Redesigning a nanobody against bacterial peptide deformylase

Target, peptide deformylase: MMPLSYFGSEVLRQPAQPVIKVSAEIKKLIEEMFETNKAANGVGLAAPQVGVGKRVVIIDLSHTGIEPFALVNPILIRGRGSAEDSEGCLSLPGIFLPVPRFEKISVRARDEKGRSIVIDAEGFLARVIQHELDHLDGKLFIDRVEDKEAVERELLALKDRLAQIALTGKWEQDDE

Starting nanobody: EVQLVESGGGLVQAGGSLRLSCVASGIDFDLYMMAWYRQPPGNERDWVATITPYSPIYADSVKGRFTVSRDNAKNTLYLQMNSLEPEDTATYYCWDDMGEIWGQGTLVTVSS

Here is the predicted structure of the unmutated complex.
Amino acid sequence: MMPLSYFGSEVLRQPAQPVIKVSAEIKKLIEEMFETNKAANGVGLAAPQVGVGKRVVIIDLSHTGIEPFALVNPILIRGRGSAEDSEGCLSLPGIFLPVPRFEKISVRARDEKGRSIVIDAEGFLARVIQHELDHLDGKLFIDRVEDKEAVERELLALKDRLAQIALTGKWEQDDE
Amino acid sequence: EVQLVESGGGLVQAGGSLRLSCVASGIDFDLYMMAWYRQPPGNERDWVATITPYSPIYADSVKGRFTVSRDNAKNTLYLQMNSLEPEDTATYYCWDDMGEIWGQGTLVTVSS
């Protein structure tokens, strides 16, 4: 289990570096990312969100019957259509705002065993993948929200939540 | 067989410019993530820039000074280096994700 990086952390705004080889170290990172994501009830996680500036993401939509998977050095090859829907992020707890994304995408990557793969995705899966790929370029979903006043309001409220996390290590713990 | 050949290195005064080339053969050039790295004398290889089909990404130390681009018709990756500083002295390598290979490198020396 790895600690999450929250909004304001430098690593979330830096471009992630390519993975040269899917080594034992990268496989261990992927395993820990899955554990961290599951404990946080997330549907996806990018390595910058656990403080690692490498181009690795994981997707876990297992509640829908899809096997969890990792993408190493992913590249968005093609996107089609446009849909707007609510997104949130483990690194910006409590914020949910509408974000436009491609409806259908194709992504080329390496899997967790280092094999070349191509994934065609649509709908919610496509949305989650695009969200995680943005993290690799130092982009956050709020960067894509059109209503900038709503972003400002939500970020102000987030400041209080992050201060609580910093003081207690938790955001909702009862002191009693 | 996949091969990458860098060229265009040399000696340049601080403030000068160089353009590096990396010619790729044996791959579908326009479908791969490619990158430039550099190795200063006596140091580890450092990331410089990455190119994807949509946009380039740069290390903070070179942002605004270096530009990565490619010419798919020539299977060539470029690194335009402007406003060179002595700290940019290094052997520059290109790297290809699909082949997981490096070129042989081209030496850039920036004199003060």
């Amino acid at each position: 289990m790895m600690p999450l990086s929250y909004f304001g952390s430098e690593v979330l705004r830096q471009p992630a570096q390519p993975v040269i080889k899917v080594s034992a170290e990268i496989k261990k990172l992927i395993e820990e990312m899955f554990e961290t994501n599951k404990a946080a009830n997330g549907v996806g996680l990018a390595a910058p969100q656990v403080g690692v500036g490498k181009r690795v993401v994981i997707i876990d939509l297992s509640h829908t019957g899809i096997e969890p998977f990792a993408l190493v050095n992913p590249i968005l090859i093609r996107g089609r259509g446009s849909a707007e829907d609510s997104e949130g992020c483990l690194s910006l707890p409590g914020i949910f705002l509408p974000v436009p994304r491609f409806e259908k995408i194709s992504v080329r990557a390496r899997d967790e065993k280092g094999r070349s793969i191509v994934i065609d995705a649509e709908g919610f899966l496509a949305r989650v993948i695009q969200h995680e790929l943005d993290h690799l370029d130092g982009k956050l979903f709020i960067d894509r929200v059109e209503d900038k006043e709503a972003v400002e309001r939500e970020l102000l409220a987030l400041k209080d939540r992050l201060a609580q996390i910093a003081l207690t290590g938790k955001w909702e713990q009862d002191d009693e | 067989e996949v091969q990458l050949v860098e060229s265009g290195g040399g000696l340049v005064q601080a403030g000068g410019s160089l353009r590096l080339s990396c010619v790729a053969s044996g791959i579908d050039f326009d479908l791969y993530m490619m990158a430039w790295y550099r190795q200063p004398p006596g140091n580890e290889r450092d990331w410089v820039a990455t190119i994807t089909p949509y946009s380039p990404i740069y290390a903070d130390s070179v942002k605004g000074r270096f530009t990565v681009s490619r010419d798919n018709a020539k299977n060539t990756l470029y690194l335009q280096m402007n406003s060179l500083e002595p700290e940019d002295t290094a052997t520059y390598y290109c790297w290809d994700d699909m082949g997981e290979i490096w070129g042989q490198g081209t030496l850039v020396t920036v004199s003060s």

The site on the target combined a nonpolar stretch around Pro15, Pro18 and Ile20, a strand carrying Ile75, Leu76 and Ile77, and a polar patch of Asn73, Arg108 and Arg110. The binder's CDR1 and CDR2 loops lay against the strand and the prolines, CDR3 reached Asn73 and Arg110, and framework aromatics covered Ile20. Numbering runs sequentially along each chain, without an antibody scheme.

All structures and outcomes here came from computation, and none was measured. Each design made one or more swaps in the template, the best binder up to that point, and was compared with it.

Under Tyr32Phe and Asp97Gln, predicted affinity for the target went down. In the template, Tyr32 rested against the target's Arg108, while Asp97 hydrogen-bonded to its Asn73 and formed a salt bridge with its Arg110. The swaps removed a hydroxyl and a negative charge. The design could not be placed reliably on the target, so its contacts were unknown, and either loss might have mattered.

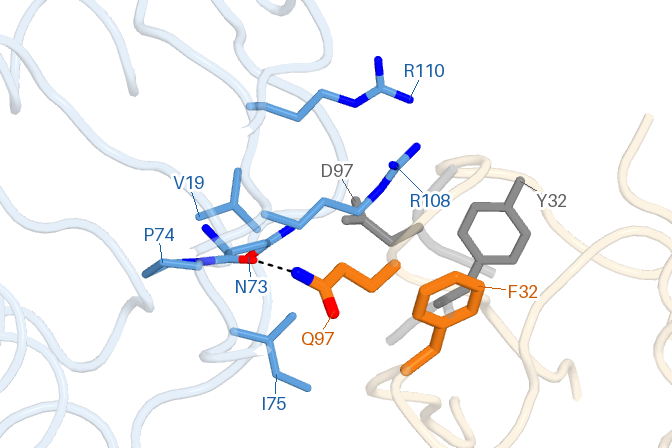
Asp97Gln and Tyr32Phe near target Asn73, Arg108 and Arg110, with old side chains gray, new ones orange and target residues blue. Each close-up shows one of several predicted models, with close polar atoms joined by dashes; the text counts only contacts that most of the models share.

Binding with Met33Ile and Asp97Arg was predicted to worsen. Met33 of CDR1 had nestled among the target's Pro18, Arg55, Asn73 and Ile75. No dependable pose emerged, but arginine at binder position 97 would plausibly repel target Arg110, which aspartate had attracted.

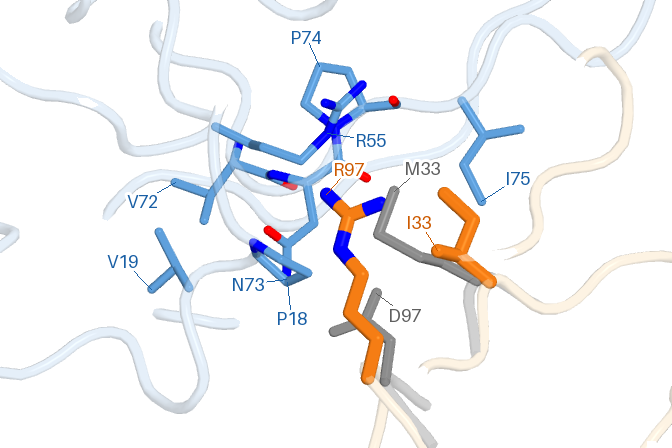
Asp97Arg and Met33Ile laid onto the template's pose, near target Pro18, Arg55, Asn73 and Ile75.

With Leu31Asp, the computed affinity stayed about where it was, and the template was kept. This CDR1 leucine only grazed the target's Ile75 and Arg108, and aspartate brushed those and Ile77. Such light contact probably left little to gain or lose.

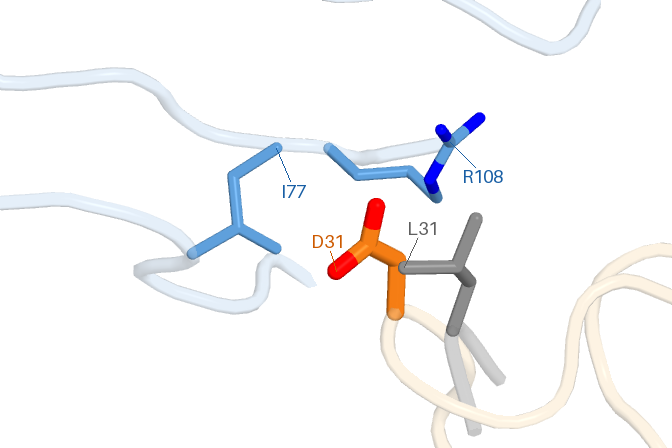
Leu31Asp beside target Ile77 and Arg108.

Under Met33Arg and Trp95Met, modelled affinity went down, leaving the binding geometry uncertain. Trp95 of CDR3 had covered the target's Pro18 and Ile20. Methionine offered less nonpolar surface there, while arginine at binder position 33 may have brought positive charge too near target Arg55.

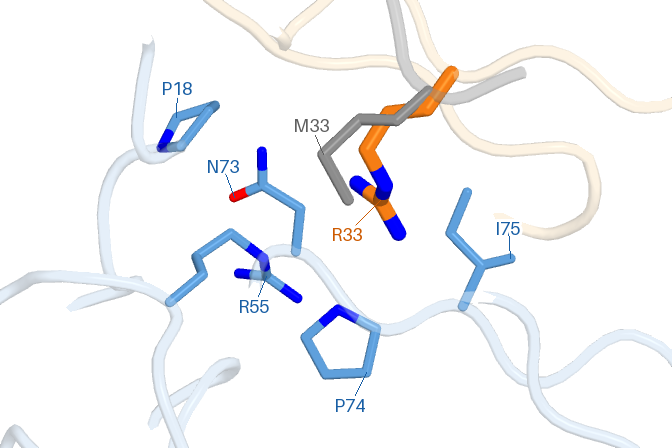
Met33Arg laid onto the template's pose, among target Pro18, Arg55, Asn73 and Ile75.

Predicted binding with Asp97Trp alone worsened. Besides its side-chain bonds, Asp97 had shared a backbone hydrogen bond with target Arg110. The new contacts could not be established, but this single swap suggested that a bulky, neutral ring could not replace a small acid in the polar patch.

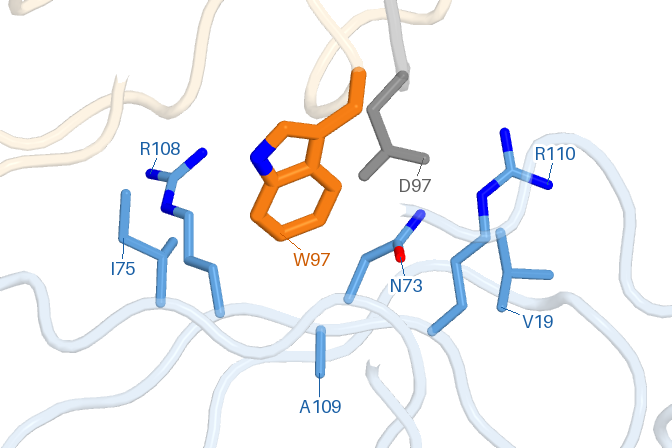
Asp97Trp near target Asn73, Arg108 and Arg110.

With Leu31Ile, Thr50Ser and Glu100Asp, the binder's expected affinity fell, and its placement became doubtful. Thr50 of CDR2 had touched target Pro18, and Glu100 of CDR3 had paired with target Arg110. Although all the swaps were conservative, shortening those side chains may have put their partners out of reach.

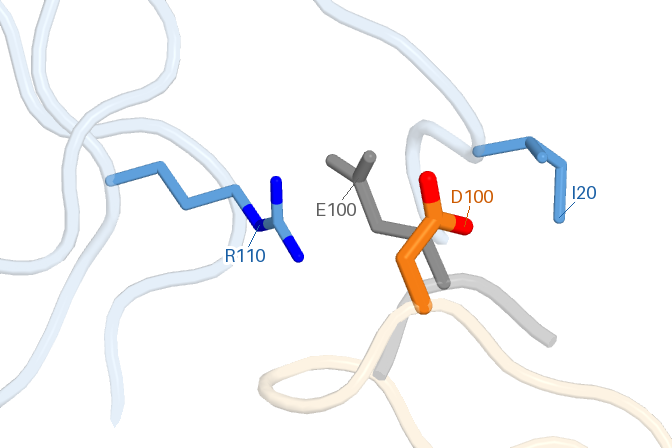
Glu100Asp near target Ile20 and Arg110.

Under Asp28Thr, predicted affinity went up, and this design became the template. The swap removed a negative charge from CDR1, but neither residue kept steady contact with the target, so the contacts did not explain the gain.

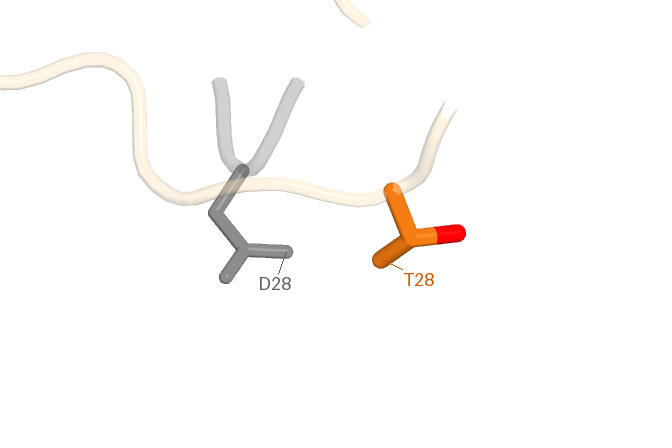
Asp28Thr with the old binder laid onto the new pose, and no target residue close enough to draw.

Computed binding with Asp97Thr and Met98Leu worsened sharply. Met98 of CDR3 had leaned on the target's Arg108 and made a backbone hydrogen bond with its Arg110. Losing the neighboring aspartate's charge was again a likely cause, though a double swap with no trustworthy structure could not settle that.

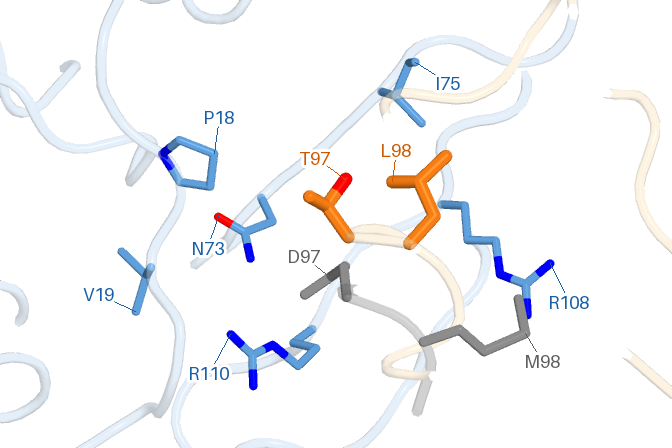
Asp97Thr and Met98Leu near target Asn73, Arg108 and Arg110.

With Tyr32Trp, Pro53Trp and Trp95Arg, modelled affinity fell. Tyr32 had contacted target Ile77 and Arg108, Pro53 had met target Ile75, and Trp95 had spanned target Pro18, Val19 and Ile20. The complex was not confidently predicted. Larger rings may have crowded the strand, and arginine probably suited the nonpolar stretch poorly.

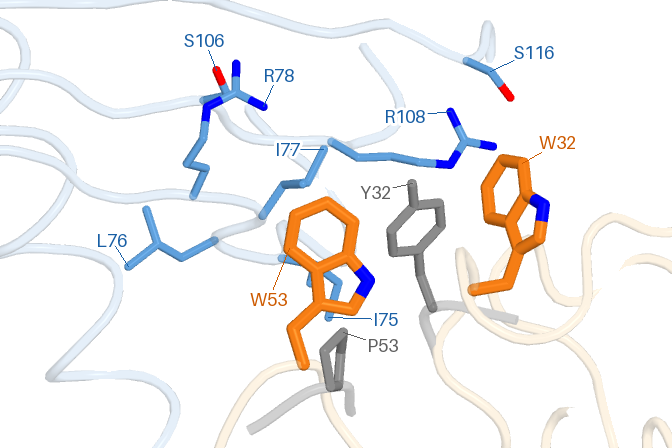
Pro53Trp and Tyr32Trp laid onto the template's pose, near target Ile75, Ile77 and Arg108.

Under Tyr32Asp and Met33Leu, computed affinity went up, and both swaps were carried forward. Asp32 gave up tyrosine's packing on the target's Ile77 and Arg108 and merely skimmed its Ile75. Leu33 kept contact with target Pro18, Asn73 and Ile75, but not Arg55. Meanwhile, the binder's Leu31 gained packing on target Ile77 and a backbone hydrogen bond to target Arg108. Removing the ring may have let CDR1 settle differently, although neither swap was tested alone.

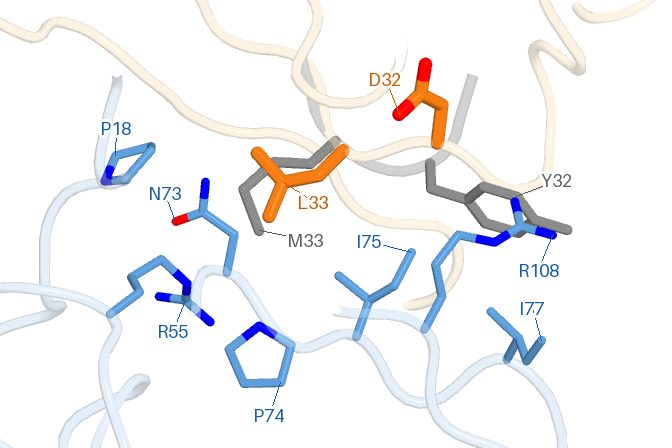
Met33Leu and Tyr32Asp near target Pro18, Asn73, Ile75, Ile77 and Arg108.

Binding with Asp97Val was predicted to worsen greatly, and no reliable arrangement was found. Valine is close to aspartate in size, but its side chain cannot bond to target Asn73 or Arg110. This pointed to polarity and charge, beyond compactness, as what the position needed.

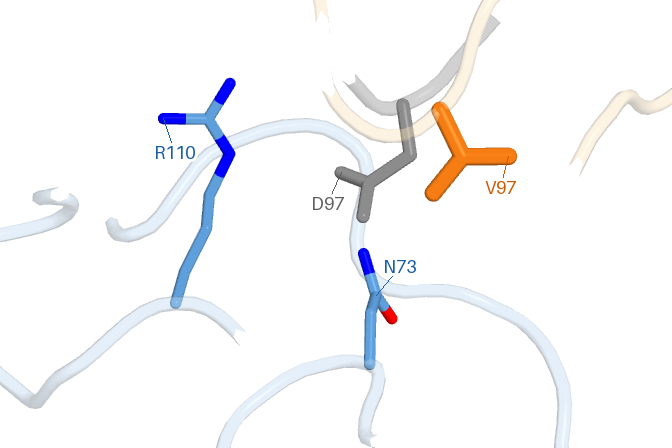
Asp97Val beside target Asn73 and Arg110.

With Ala35Phe, Pro53Lys and Trp95Ala, expected affinity fell steeply, and the pose was unresolved. Ala35 of CDR1 had lain just within reach of target Pro18. Phenylalanine may have been too large there, lysine a poor partner for target Ile75, and alanine too small to cover target Pro18 and Ile20.

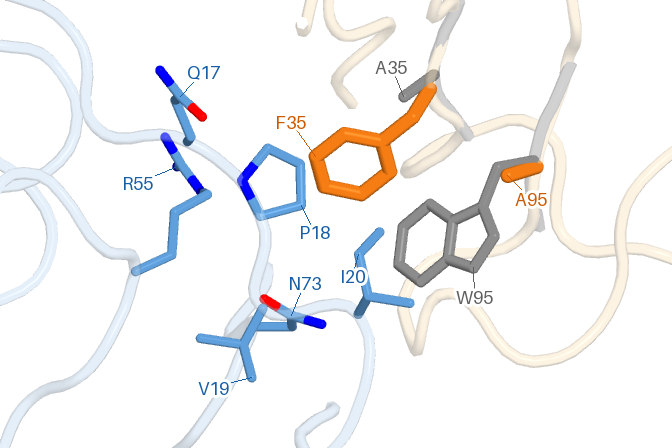
Trp95Ala and Ala35Phe laid onto the template's pose, near target Gln17, Pro18 and Ile20.

Under Leu33Ile, predicted affinity went down. Isoleucine still met the target's Asn73 and Ile75 but lost its Pro18, as did the binder's framework Trp47. Because leucine and isoleucine are isomers, shape was the likely cause: branching nearer the backbone seemed to fit less well.

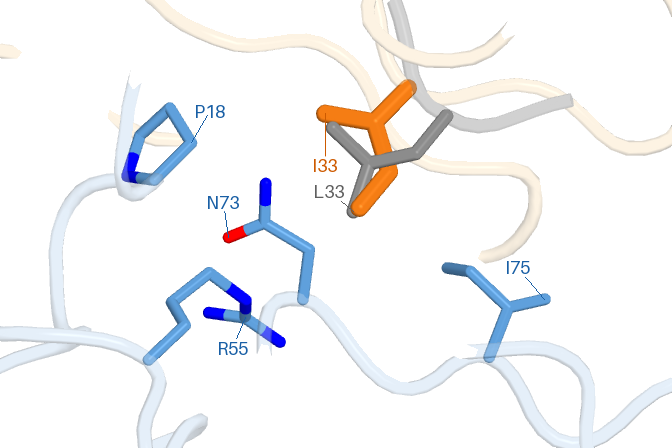
Leu33Ile among target Pro18, Arg55, Asn73 and Ile75.

Modelled binding with Ile57Asn improved greatly, giving a new template. This CDR2 residue stayed against target Pro15 and added a hydrogen bond to target Asp137. An amide can donate such a bond where a hydrocarbon cannot, which probably explained the gain. The binder's Leu33 lost its packing on target Pro18, so that contact was apparently not decisive by itself.

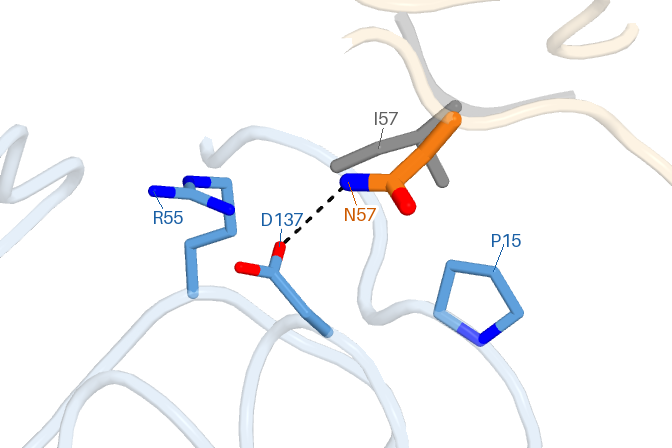
Ile57Asn near target Pro15, Arg55 and Asp137.

With Ala35Gln and Tyr58Lys, computed affinity fell sharply. Ala35 had only faint contact with target Pro18, as had Tyr58 of CDR2 with target Pro15, and the design yielded no credible pose. These slight contacts did not explain the drop; the swaps may have disturbed the binder's own packing.

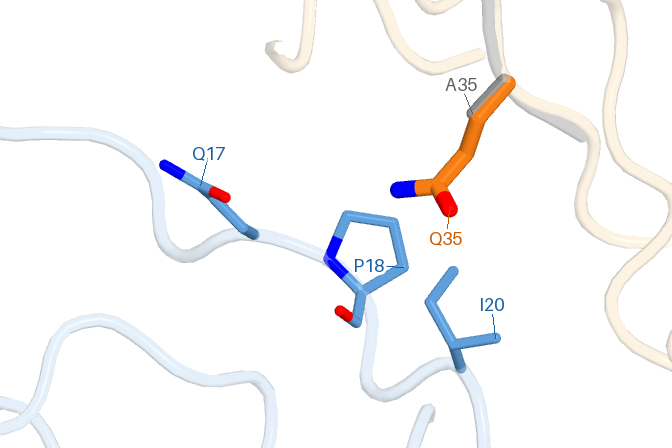
Ala35Gln laid onto the template's pose, near target Gln17, Pro18 and Ile20.

Under Leu31Tyr, predicted affinity held roughly steady, and the swap was not kept. Tyrosine preserved the packing on target Ile77 and the backbone bond to target Arg108. The binder's Asp32 and Asp97 gained salt bridges to that arginine, while its Tyr54 lost contact with target Ile77. These changes may have offset each other.

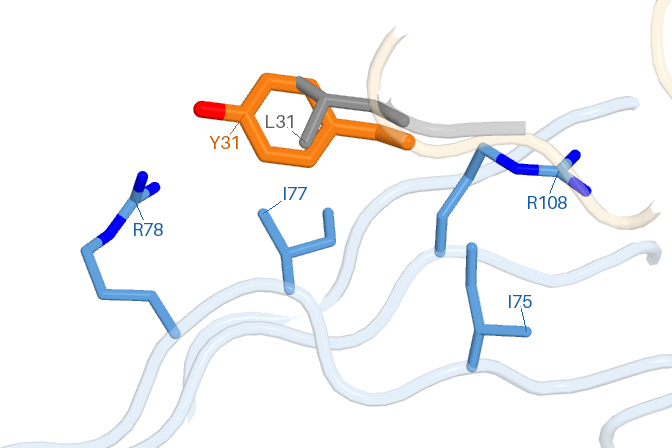
Leu31Tyr near target Ile75, Ile77 and Arg108.

Binding with Leu31Asp, Tyr54Phe and Ser55Thr was predicted to improve, and all three were retained. Asp31 kept leucine's contacts, Phe54 of CDR2 still lay on target Leu76 and Ile77, and Thr55, like serine, scarcely reached target Asp137. The binder's Leu33 regained target Pro18, hinting at a subtle change in fit. Leu31Asp alone had made little difference on an earlier template, and no single swap could be credited here.

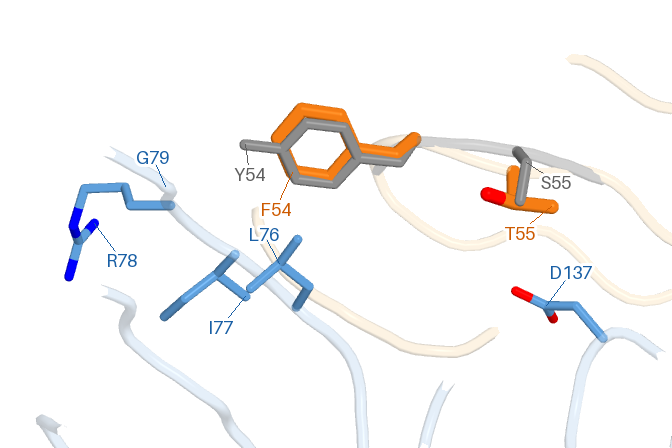
Tyr54Phe and Ser55Thr near target Leu76, Ile77 and Asp137.

That design was the best overall, with far better predicted binding than the start and a confidently modelled interface. It carried Asp28Thr, Leu31Asp, Tyr32Asp, Met33Leu, Tyr54Phe, Ser55Thr and Ile57Asn.

Final nanobody: EVQLVESGGGLVQAGGSLRLSCVASGITFDDDLMAWYRQPPGNERDWVATITPFTPNYADSVKGRFTVSRDNAKNTLYLQMNSLEPEDTATYYCWDDMGEIWGQGTLVTVSS

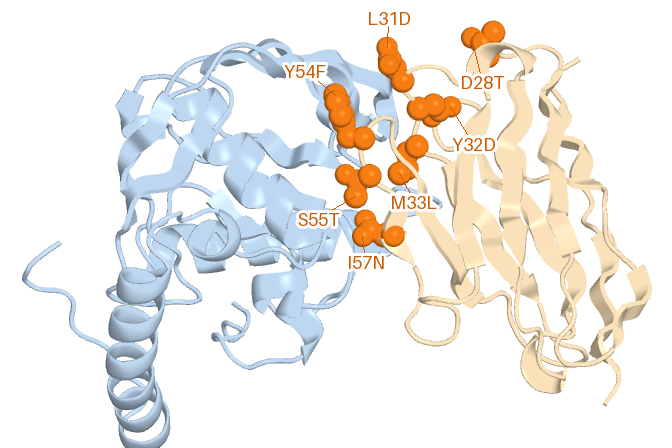
The whole final complex, with the target pale blue, the binder pale orange and side chains that differ from the start as orange spheres.

The predictions favored a binder that met the target's polar patch with acids: Asp97 bonding to target Asn73 and Arg110, and Glu100 pairing with the same arginine. Backbone hydrogen bonds at binder positions 31 and 98 supported that patch, and position 31 accepted leucine, tyrosine or aspartate. At position 57, the predictions strongly preferred asparagine, a hydrogen-bond donor for target Asp137, over isoleucine.

Elsewhere, the favored interface was largely nonpolar. The binder's Trp95, Tyr37, Trp47 and Trp102 covered the target's stretch from Pro15 to Ile20, while its Leu33, Pro53 and an aromatic ring at 54 lined the target's strand from Ile75 to Ile77. Leucine at 33 was favored together with aspartate in place of the ring at 32. The clearest things to avoid were removing the acid at 97 and placing isoleucine at 33. Replacing Trp95 or Pro53 and enlarging Ala35 also looked unfavorable, though those swaps were only tested in combination with others.